A helical surface that sets greasy side chains among charged ones poses a double problem: a binder must cover the hydrocarbon while compensating every charge it takes out of water. The target, a DUF6966 domain-containing protein from Pseudomonas, offers such a site.

Target sequence: MTFDVENSRAIRDVASQMIILLIDGGAGEWGRTLVLQVRNLDSDPESVASNILSMYSGMGSLNDVVLSKDGKILKKENDNLDDLRERLYQLCL

Starting nanobody sequence: DVQLQASGGGSVQAGGSLRLSCVASQNISRFTYLGWYRQVPGSQRERVALIVDRSTYYAGSVEGRFTISRDNAKNSIYLQMNNLKPEDSAVYYCRANDEGDYWGQGTQVTVSS

Co-folded model of the target and the binder:
């Protein structure tokens, strides 16, 4: 992966959209974890990419997140999260 | 701990403008997630406008009419609301989210036709 301005911009854009869905969809701890990574993207993009990839590993990882509100599954938001989650993973490889 | 104080609400006729302000008790430069939400009685709070890192995001119903901004020197977040419509009437809440989730107390906006 090449860590230049365009790659960092793409990571920031996708992660920011994910952050919004996570914070509003009952997964605020994951949203805040991504917020901290995006903050560091300009200064240390390689570490940010590595840290984000590590969030996809194991039980209870970012891959297991399901968005809900008031006990109801947010179907459209989860479909959107699925797309963004895959895109972010590919950008950080 | 961060305290947020919202102001600038009021009554205005349709087509008018208002500017909401939200002042933080601490330096807001550290916050990556800042925004405005609104709520009418009996409904869930809805997202209006957000700054996430360097990007802004708007609800479709307000895009082109509302502008969110921040002034780190004044520890403030703003929402400029132009061409207001009766359906924009709500209590508007500012939010900052980073290591914690912080909300302002709300400011009422009432748009009459």
């Amino acid at each position: 992966m090449t860590f230049d301005v365009e790659n960092s911009r793409a990571i920031r854009d996708v992660a920011s959209q994910m952050i919004i869905l996570l914070i509003d969809g009952g997964a605020g701890e994951w949203g805040r974890t991504l917020v901290l990574q995006v903050r560091n993207l300009d200064s240390d993009p390689e570490s940010v990419a590595s840290n984000i990839l590590s969030m996809y590993s194991g039980m209870g990882s970012l891959n297991d997140v399901v968005l809900s509100k008031d006990g109801k599954i947010l179907k459209k938001e989860n479909d959107n999260l699925d797309d963004l989650r895959e895109r972010l993973y590919q950008l950080c490889l | 701990d961060v305290q947020l104080q919202a102001s600038g609400g009021g009554s205005v006729q349709a087509g008018g403008s208002l500017r909401l302000s939200c002042v933080a008790s601490q330096n807001i430069s550290r916050f990556t997630y800042l925004g405005w939400y609104r709520q009418v009685p009996g409904s869930q709070r809805e997202r209006v406008a957000l700054i996430v890192d360097r990007s802004t995001y708007y609800a479709g119903s307000v895009e082109g009419r509302f502008t969110i901004s921040r002034d780190n020197a004044k520890n403030s977040i703003y929402l400029q609301m132009n061409n207001l419509k009766p359906e924009d009437s709500a209590v508007y809440y500012c939010r900052a989210n980073d290591e914690g989730d912080y909300w302002g107390q709300g400011t009422q906006v009432t748009v009459s036709s």

Numbering is sequential along each chain, without an antibody scheme. All structures and effects on binding are computational judgements of a predicted interface, and none is measured.

Initially, the binder's Tyr33, Leu50, Val52 and Tyr57 cover the target's patch of Ile19, Ile20 and Ile23. Binder Arg47 and Arg95 pair with target Asp24, while binder Asp53 and Arg54 pair with target Arg12 and Asp42, respectively. This nanobody is the first working design, and each mutant is made from and compared with the working design of the moment. Mutated residues always belong to the binder, and the residues they contact to the target.

D53N + G100A alters CDR2 Asp53, which pairs with Arg12 and lies against Val38, and CDR3 Gly100, which grazes Arg32. Computed against the working design, the mutant is strongly negative for binding. No reliable pose emerges, so the lost charge cannot be distinguished from the lost backbone freedom of glycine.

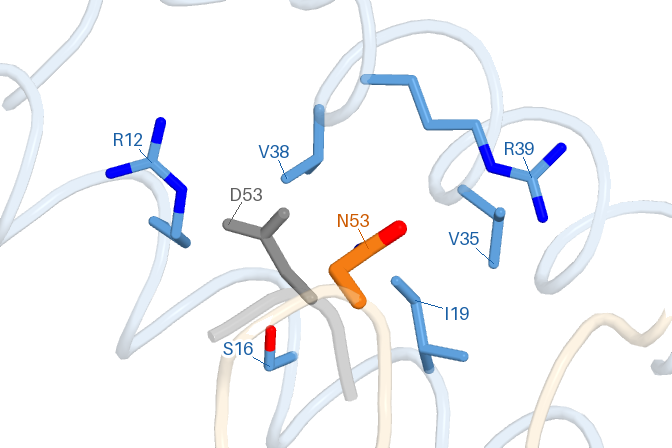
D53N near target Arg12 and Val38, with the old side chain gray, the new one orange and target residues blue. Each close-up shows one of several predicted models, with close polar atoms joined by dashes; the text follows the consensus of the predictions, so the two can differ.

Y33F + D53S modifies CDR1 Tyr33, which covers the isoleucine patch, and again Asp53. Predicted affinity rises, and this becomes the working design. Phe33 covers the same isoleucines, Ser53 hydrogen-bonds to Arg12, and binder Glu99 gains a salt bridge with target Arg39. Removing a hydroxyl from a greasy contact may help, and the charge at 53 is evidently dispensable, though neither mutation is tested alone.

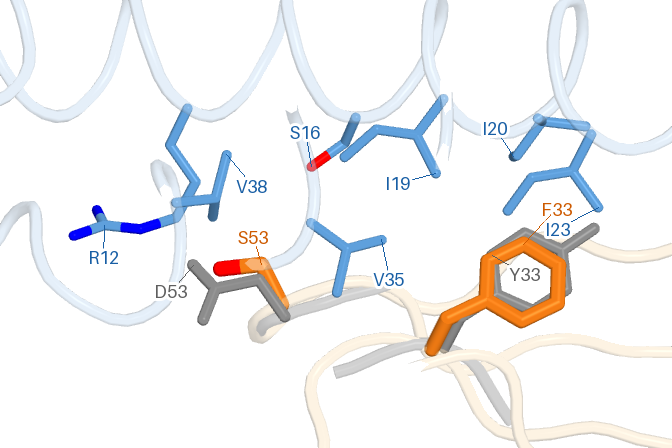
Y33F + D53S with target Arg12, Ile19, Ile20 and Ile23.

S53G + N97V + D98S replaces Ser53, bonded to Arg12, and two CDR3 residues: Asn97, which touches Ile23 and hydrogen-bonds to Arg32, and Asp98, paired with Arg39. It leaves the modelled interaction about the same and is not retained. Gly53 and Ser98 make only glancing contact, while Val97 rests on Ile23 and Arg32. Added nonpolar contact may offset the polar losses.

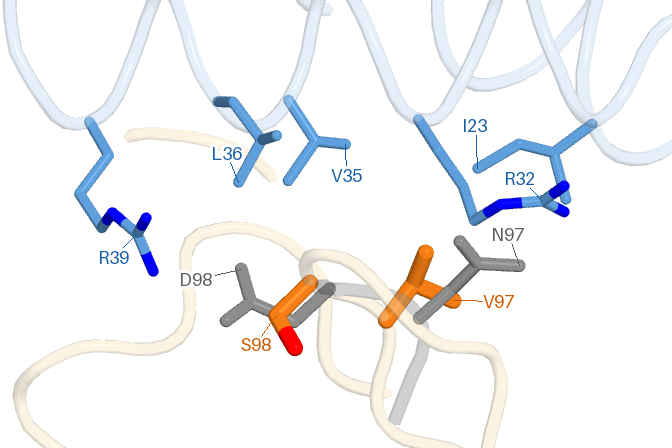
N97V + D98S with target Ile23, Arg32 and Arg39.

S55T + Y57K changes two CDR2 residues: Ser55, which has no consistent partner, and Tyr57, which rests on Ile20. It renders the binder far less potent in the prediction. Thr55 skims Arg12 and Ser16, Lys57 stays on Ile20, and binder Gln44 leaves target Lys69. In this setting, lysine may give up the ring's broad surface without finding a charged partner.

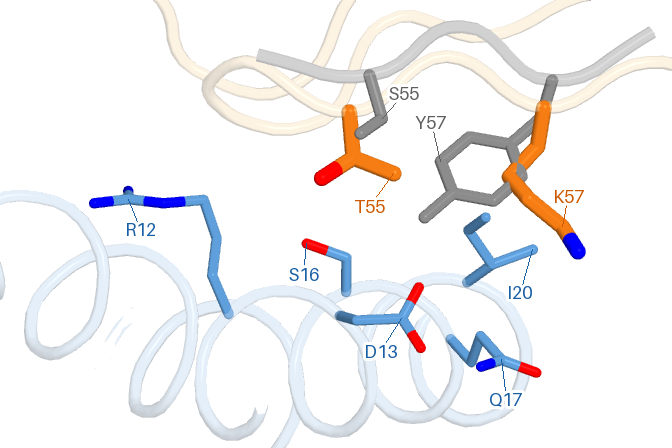
S55T + Y57K with target Arg12, Ser16 and Ile20.

Y57G + N97Y + G100F removes the ring over Ile20 and installs rings at Asn97, beside Ile23 and Arg32, and Gly100, near Arg32. For predicted binding, it is severely detrimental. The complex has no dependable geometry; lost cover in CDR2 and crowding in CDR3 are both plausible causes.

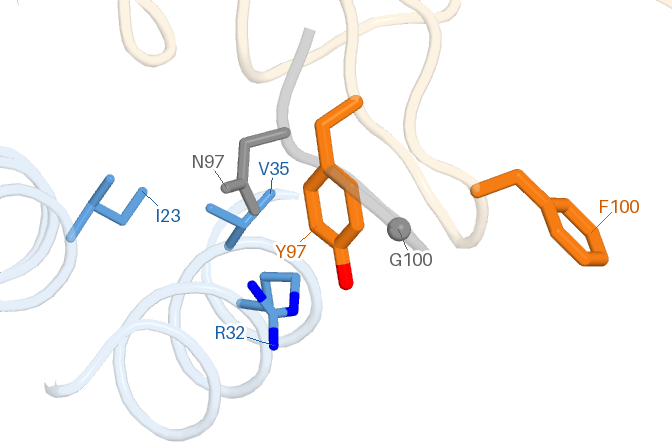
N97Y + G100F with target Ile23, Arg32 and Val35.

F31D + R54S replaces CDR1 Phe31, which has no lasting contact, and CDR2 Arg54, which pairs with Asp42 but lies near the like-charged Arg12. The computed outcome is strongly negative. The pose shifts, Asp31 only brushes Arg39, Ser54 finds no partner, and binder Ser53 stops resting on target Arg12. Arg54 may have helped hold the orientation.

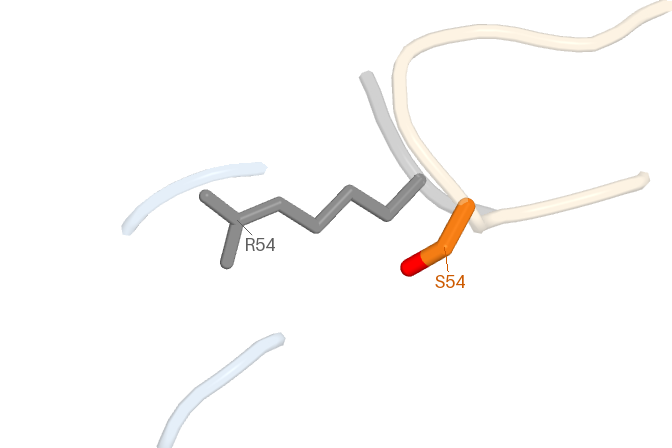
R54S, with the old binder laid onto the new pose and no target residue near enough to draw.

Through N97K + D98Y, the binder exchanges Asn97, against Ile23 and Arg32, and Asp98, the partner of Arg39. Its predicted affinity falls steeply, and no credible pose remains. Adding a positive charge and removing a negative one probably suits this arginine-flanked region poorly.

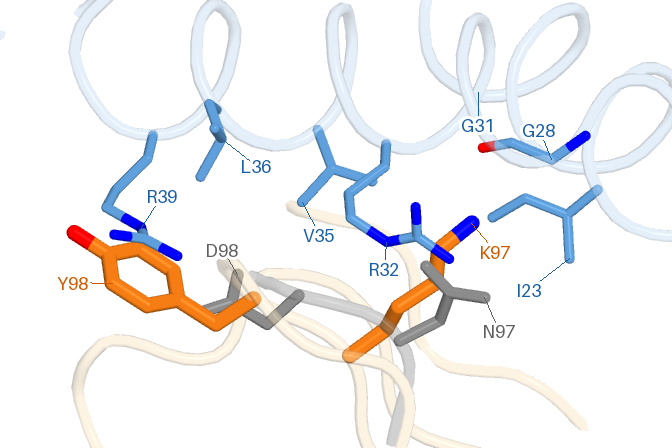
N97K + D98Y laid onto the earlier pose, with target Ile23, Arg32 and Arg39.

T32S + D98Y trims CDR1 Thr32, which lies on Val35 and Val38, and again replaces the acid paired with Arg39. It greatly weakens the modelled interaction. Ser32 scarcely reaches Val35 and Arg39, Tyr98 makes no stable contact, and binder Ser53 and Gln44 lose hydrogen bonds to the target. The missing methyl and an unaccommodated ring could each contribute.

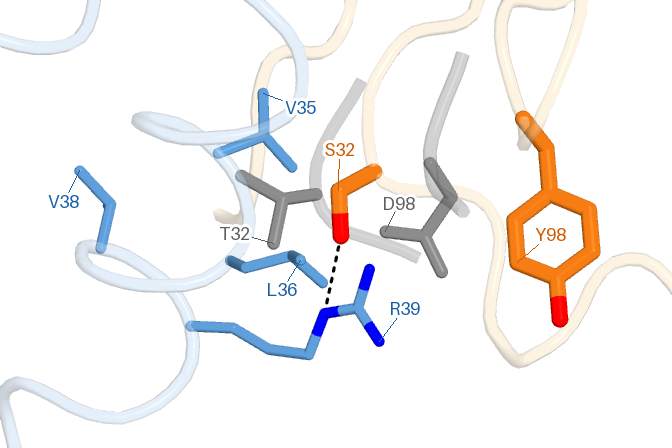
T32S + D98Y with target Val35, Val38 and Arg39.

R95S + D98S removes the CDR3 charges paired with Asp24 and Arg39, respectively. It is predicted to render the binder much less potent, with no trustworthy pose. Because Ser98 is tolerated in an earlier combination, suspicion falls mainly on losing Arg95.

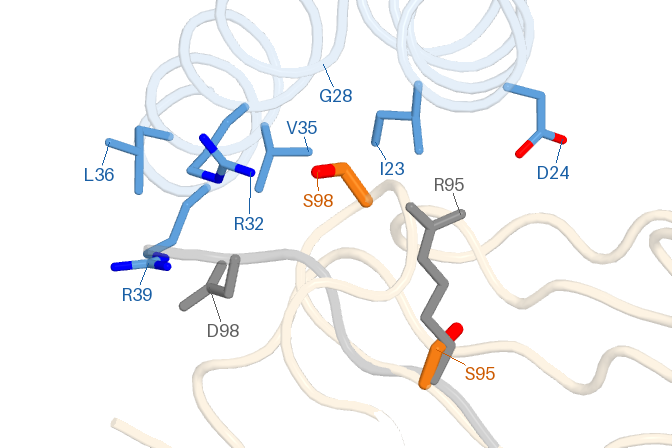
R95S + D98S laid onto the earlier pose, with target Asp24 and Arg39.

F33I + R95E + D101L alters Phe33 on the isoleucine patch, Arg95 opposite Asp24, and CDR3 Asp101, which grazes Arg32. For computed binding, it is highly detrimental, and the binder's placement becomes uncertain. Glutamate would face the like charge of Asp24, consistent with a need for Arg95, although the other mutations may share responsibility.

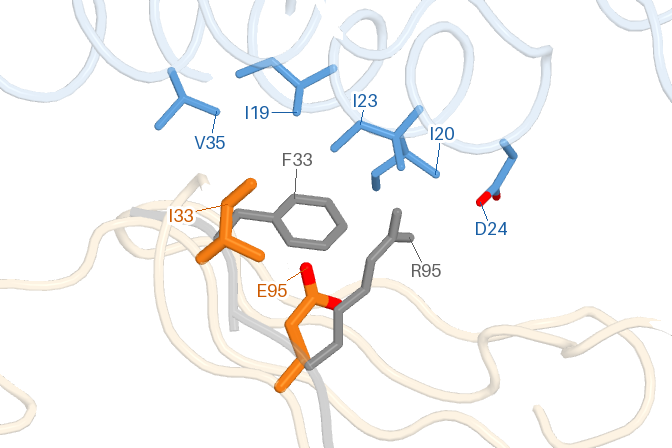
F33I + R95E with target Ile19, Ile20, Ile23 and Asp24.

D98Y + G100D moves an acid from position 98, paired with Arg39, to position 100, near Arg32. Computed against the working design, it is strongly negative, again without a reliable pose. Every mutant carrying Tyr98 or replacing Gly100 fares badly, suggesting that this loop tolerates little added bulk at either position.

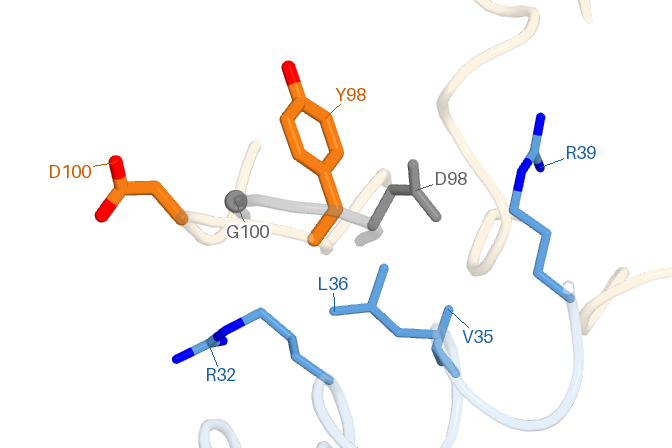
D98Y + G100D with target Arg32, Leu36 and Arg39.

F31D + S55T + N97V changes Phe31 and Ser55, neither consistently engaged, and Asn97, against Ile23 and Arg32. Predicted affinity rises, giving a new working design. Asp31 pairs with Arg12 and touches Val38, Thr55 settles on Gln17 and Ile20, and Val97 lies on Ile23 and Arg32. The interface rearranges, with binder Arg30 moving onto target Arg12 and binder Thr32 leaving target Val35. All these mutations appear in earlier, discarded mutants, so their value seems to depend on context; Asp31, for instance, now has Arg54 retained alongside it.

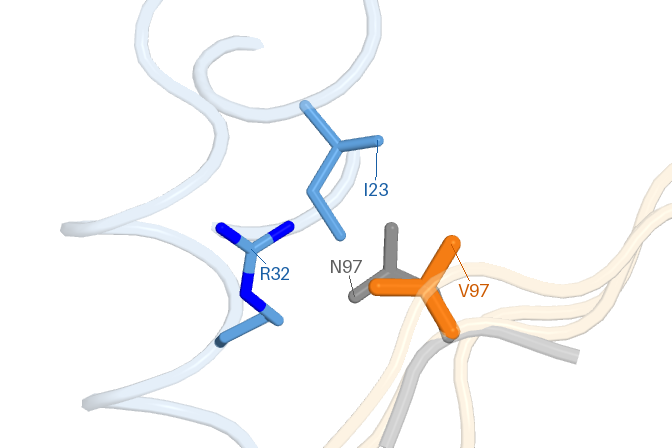
N97V with target Ile23 and Arg32.

F33Y + V52L enlarges Phe33, on the isoleucine patch, and CDR2 Val52, on Ser16, Ile19 and Ile20. It sharply weakens the predicted interaction. Tyr33 keeps only Ile23, Leu52 loses Ile20, and binder Arg47 no longer rests on target Asp24. Extra bulk may prise the surfaces apart.

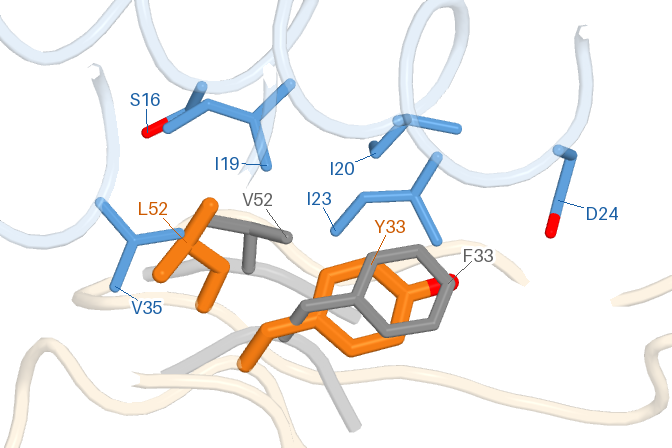
F33Y + V52L with target Ser16, Ile19, Ile20 and Ile23.

F33Y + L50R pairs the same hydroxyl addition over the isoleucines with replacement of CDR2 Leu50, which touches Ile20 and Asp24. The modelled binder is about as potent as before, so the working design stands. Tyr33 covers the whole patch and hydrogen-bonds to Asp24, while Arg50 pairs with Asp24 but leaves Ile20. Polar gains may balance lost packing. Since tyrosine fits here, V52L looks the likelier cause of the preceding loss.

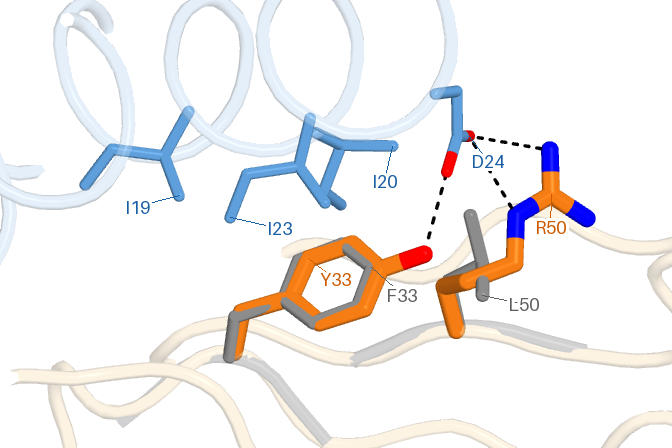
F33Y + L50R with target Ile20, Ile23 and Asp24.

R54Y + D98T + E99H replaces Arg54, now paired with Asp13 near Arg9; Asp98, now only loosely in contact; and CDR3 Glu99, which touches Leu36 and pairs with Arg39. For predicted binding, it is detrimental. Tyr54 rests on Arg12 and hydrogen-bonds to Asp42, but Thr98 and His99 merely skim Arg32 and Leu36. The new contacts apparently do not repay the lost salt bridges.

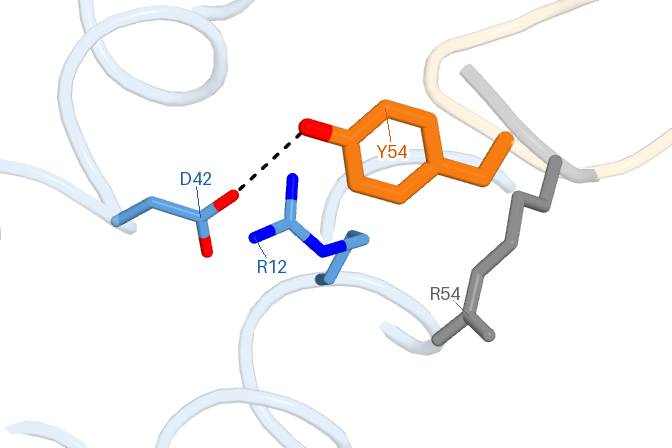
R54Y with target Arg12 and Asp42, the old binder laid onto the new pose.

S29N + E99L alters CDR1 Ser29, which touches Arg39, and Glu99, on Leu36 and paired with Arg39. The computed outcome is negative. Asn29 keeps Arg39 and Leu99 keeps Leu36, but the salt bridge disappears and binder Tyr57 leaves target Ile20. Both replacements of Glu99 accompany a decline, suggesting that its charge matters.

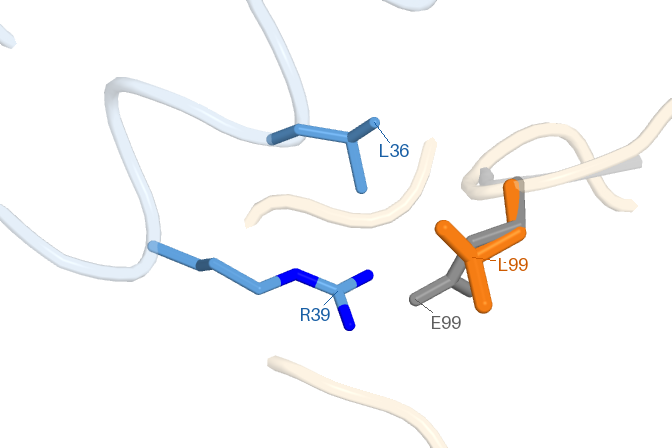
E99L with target Leu36 and Arg39.

Through V52L + V97I, the binder gains a carbon at Val52, on Ser16, Ile19 and Ile20, and at Val97, on Ile23 and Arg32. Its predicted affinity falls heavily. Ile97 preserves its contacts, whereas Leu52 and binder Phe33 both lose target Ile20. The recurrence of this pattern suggests that leucine is too large at 52.

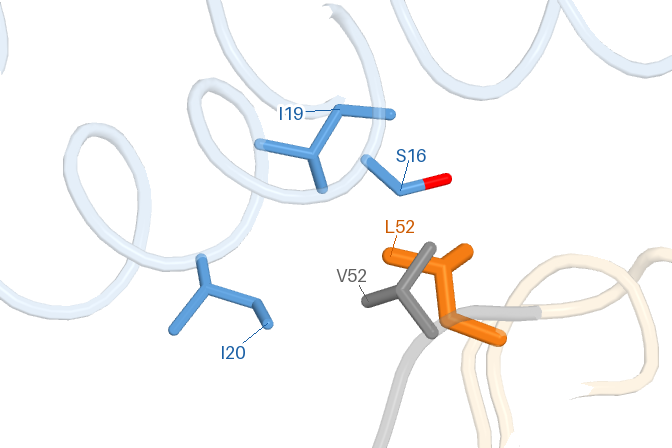
V52L with target Ser16, Ile19 and Ile20.

L50I + T55L reshapes Leu50, on Ile20 and Asp24, and enlarges Thr55, on Gln17 and Ile20. It weakens the modelled interaction. Ile50 loses Asp24, Leu55 additionally reaches Ser16, and binder Tyr57 comes off target Ile20. The larger residue at 55 may displace its neighbour, though the contacts do not settle the cause.

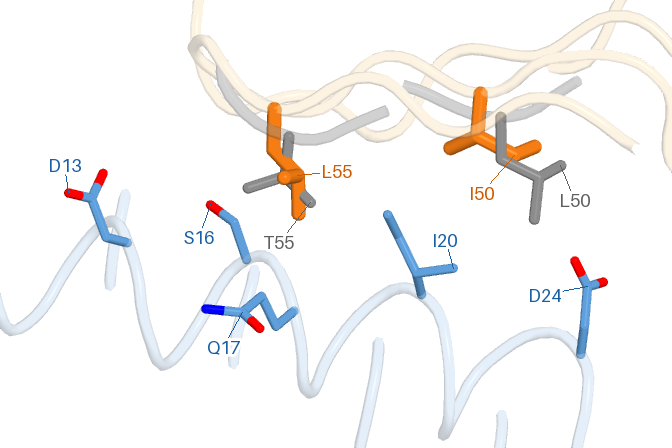
L50I + T55L with target Ser16, Gln17, Ile20 and Asp24.

I28L + Y57K changes CDR1 Ile28, which has no regular partner, and Tyr57, on Ile20. It renders the binder more potent in the prediction and is adopted. Leu28 remains unengaged, while Lys57 lies on Ile20 and pairs with Asp24. That salt bridge, absent from the earlier Y57K mutant, is a plausible reason: lysine can cover hydrocarbon with its stem and meet an acid with its tip. An indirect effect of Leu28 cannot be excluded.

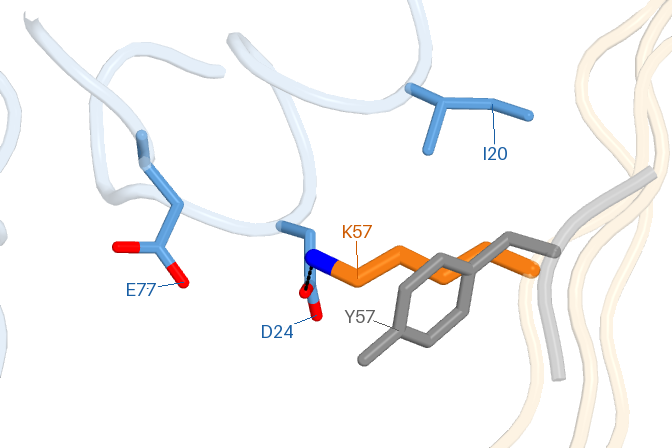
Y57K with target Ile20, Asp24 and Glu77.

This mutant is the best design overall, carrying I28L + F31D + Y33F + D53S + S55T + Y57K + N97V. Its interface is confidently modelled, and it is predicted to bind far better than the starting nanobody.

Final sequence: DVQLQASGGGSVQAGGSLRLSCVASQNLSRDTFLGWYRQVPGSQRERVALIVSRTTKYAGSVEGRFTISRDNAKNSIYLQMNNLKPEDSAVYYCRAVDEGDYWGQGTQVTVSS

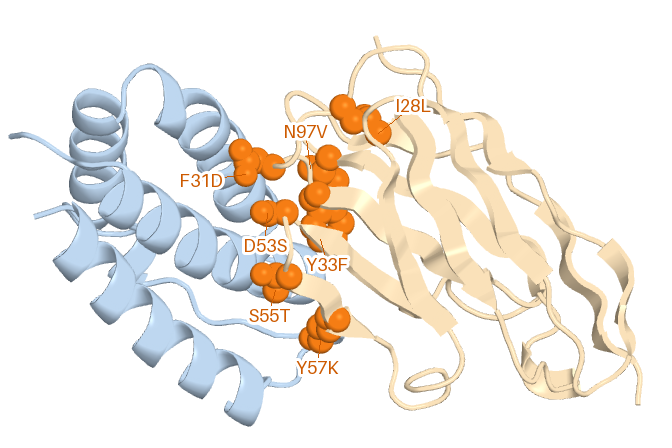
The final complex, with the target pale blue, the binder pale orange and side chains that differ from the start as orange spheres.

For this target, the predictions favor a closely fitted nonpolar centre ringed by complementary charges. Over target Ile19, Ile20 and Ile23, they favor an aromatic ring at binder position 33 and compact side chains in binder Val52, Thr55 and Val97. Target Asp24 calls for positive partners, supplied by binder Arg47 and Lys57, with Leu50 alongside. Target Arg12 and Arg39 are best met by acids at binder positions 31 and 99, while binder Arg30 pairs with target Asp42.

The predictions disfavor leucine at binder position 52, tyrosine at 98, replacement of Gly100, and removal of the charges at 54, 95 or 99, although Arg54 and Arg95 are not among the final design's main contacts. Because mutations come in groups, each preference is an inference, and a charged residue appears most useful when the surrounding pose brings a partner within reach.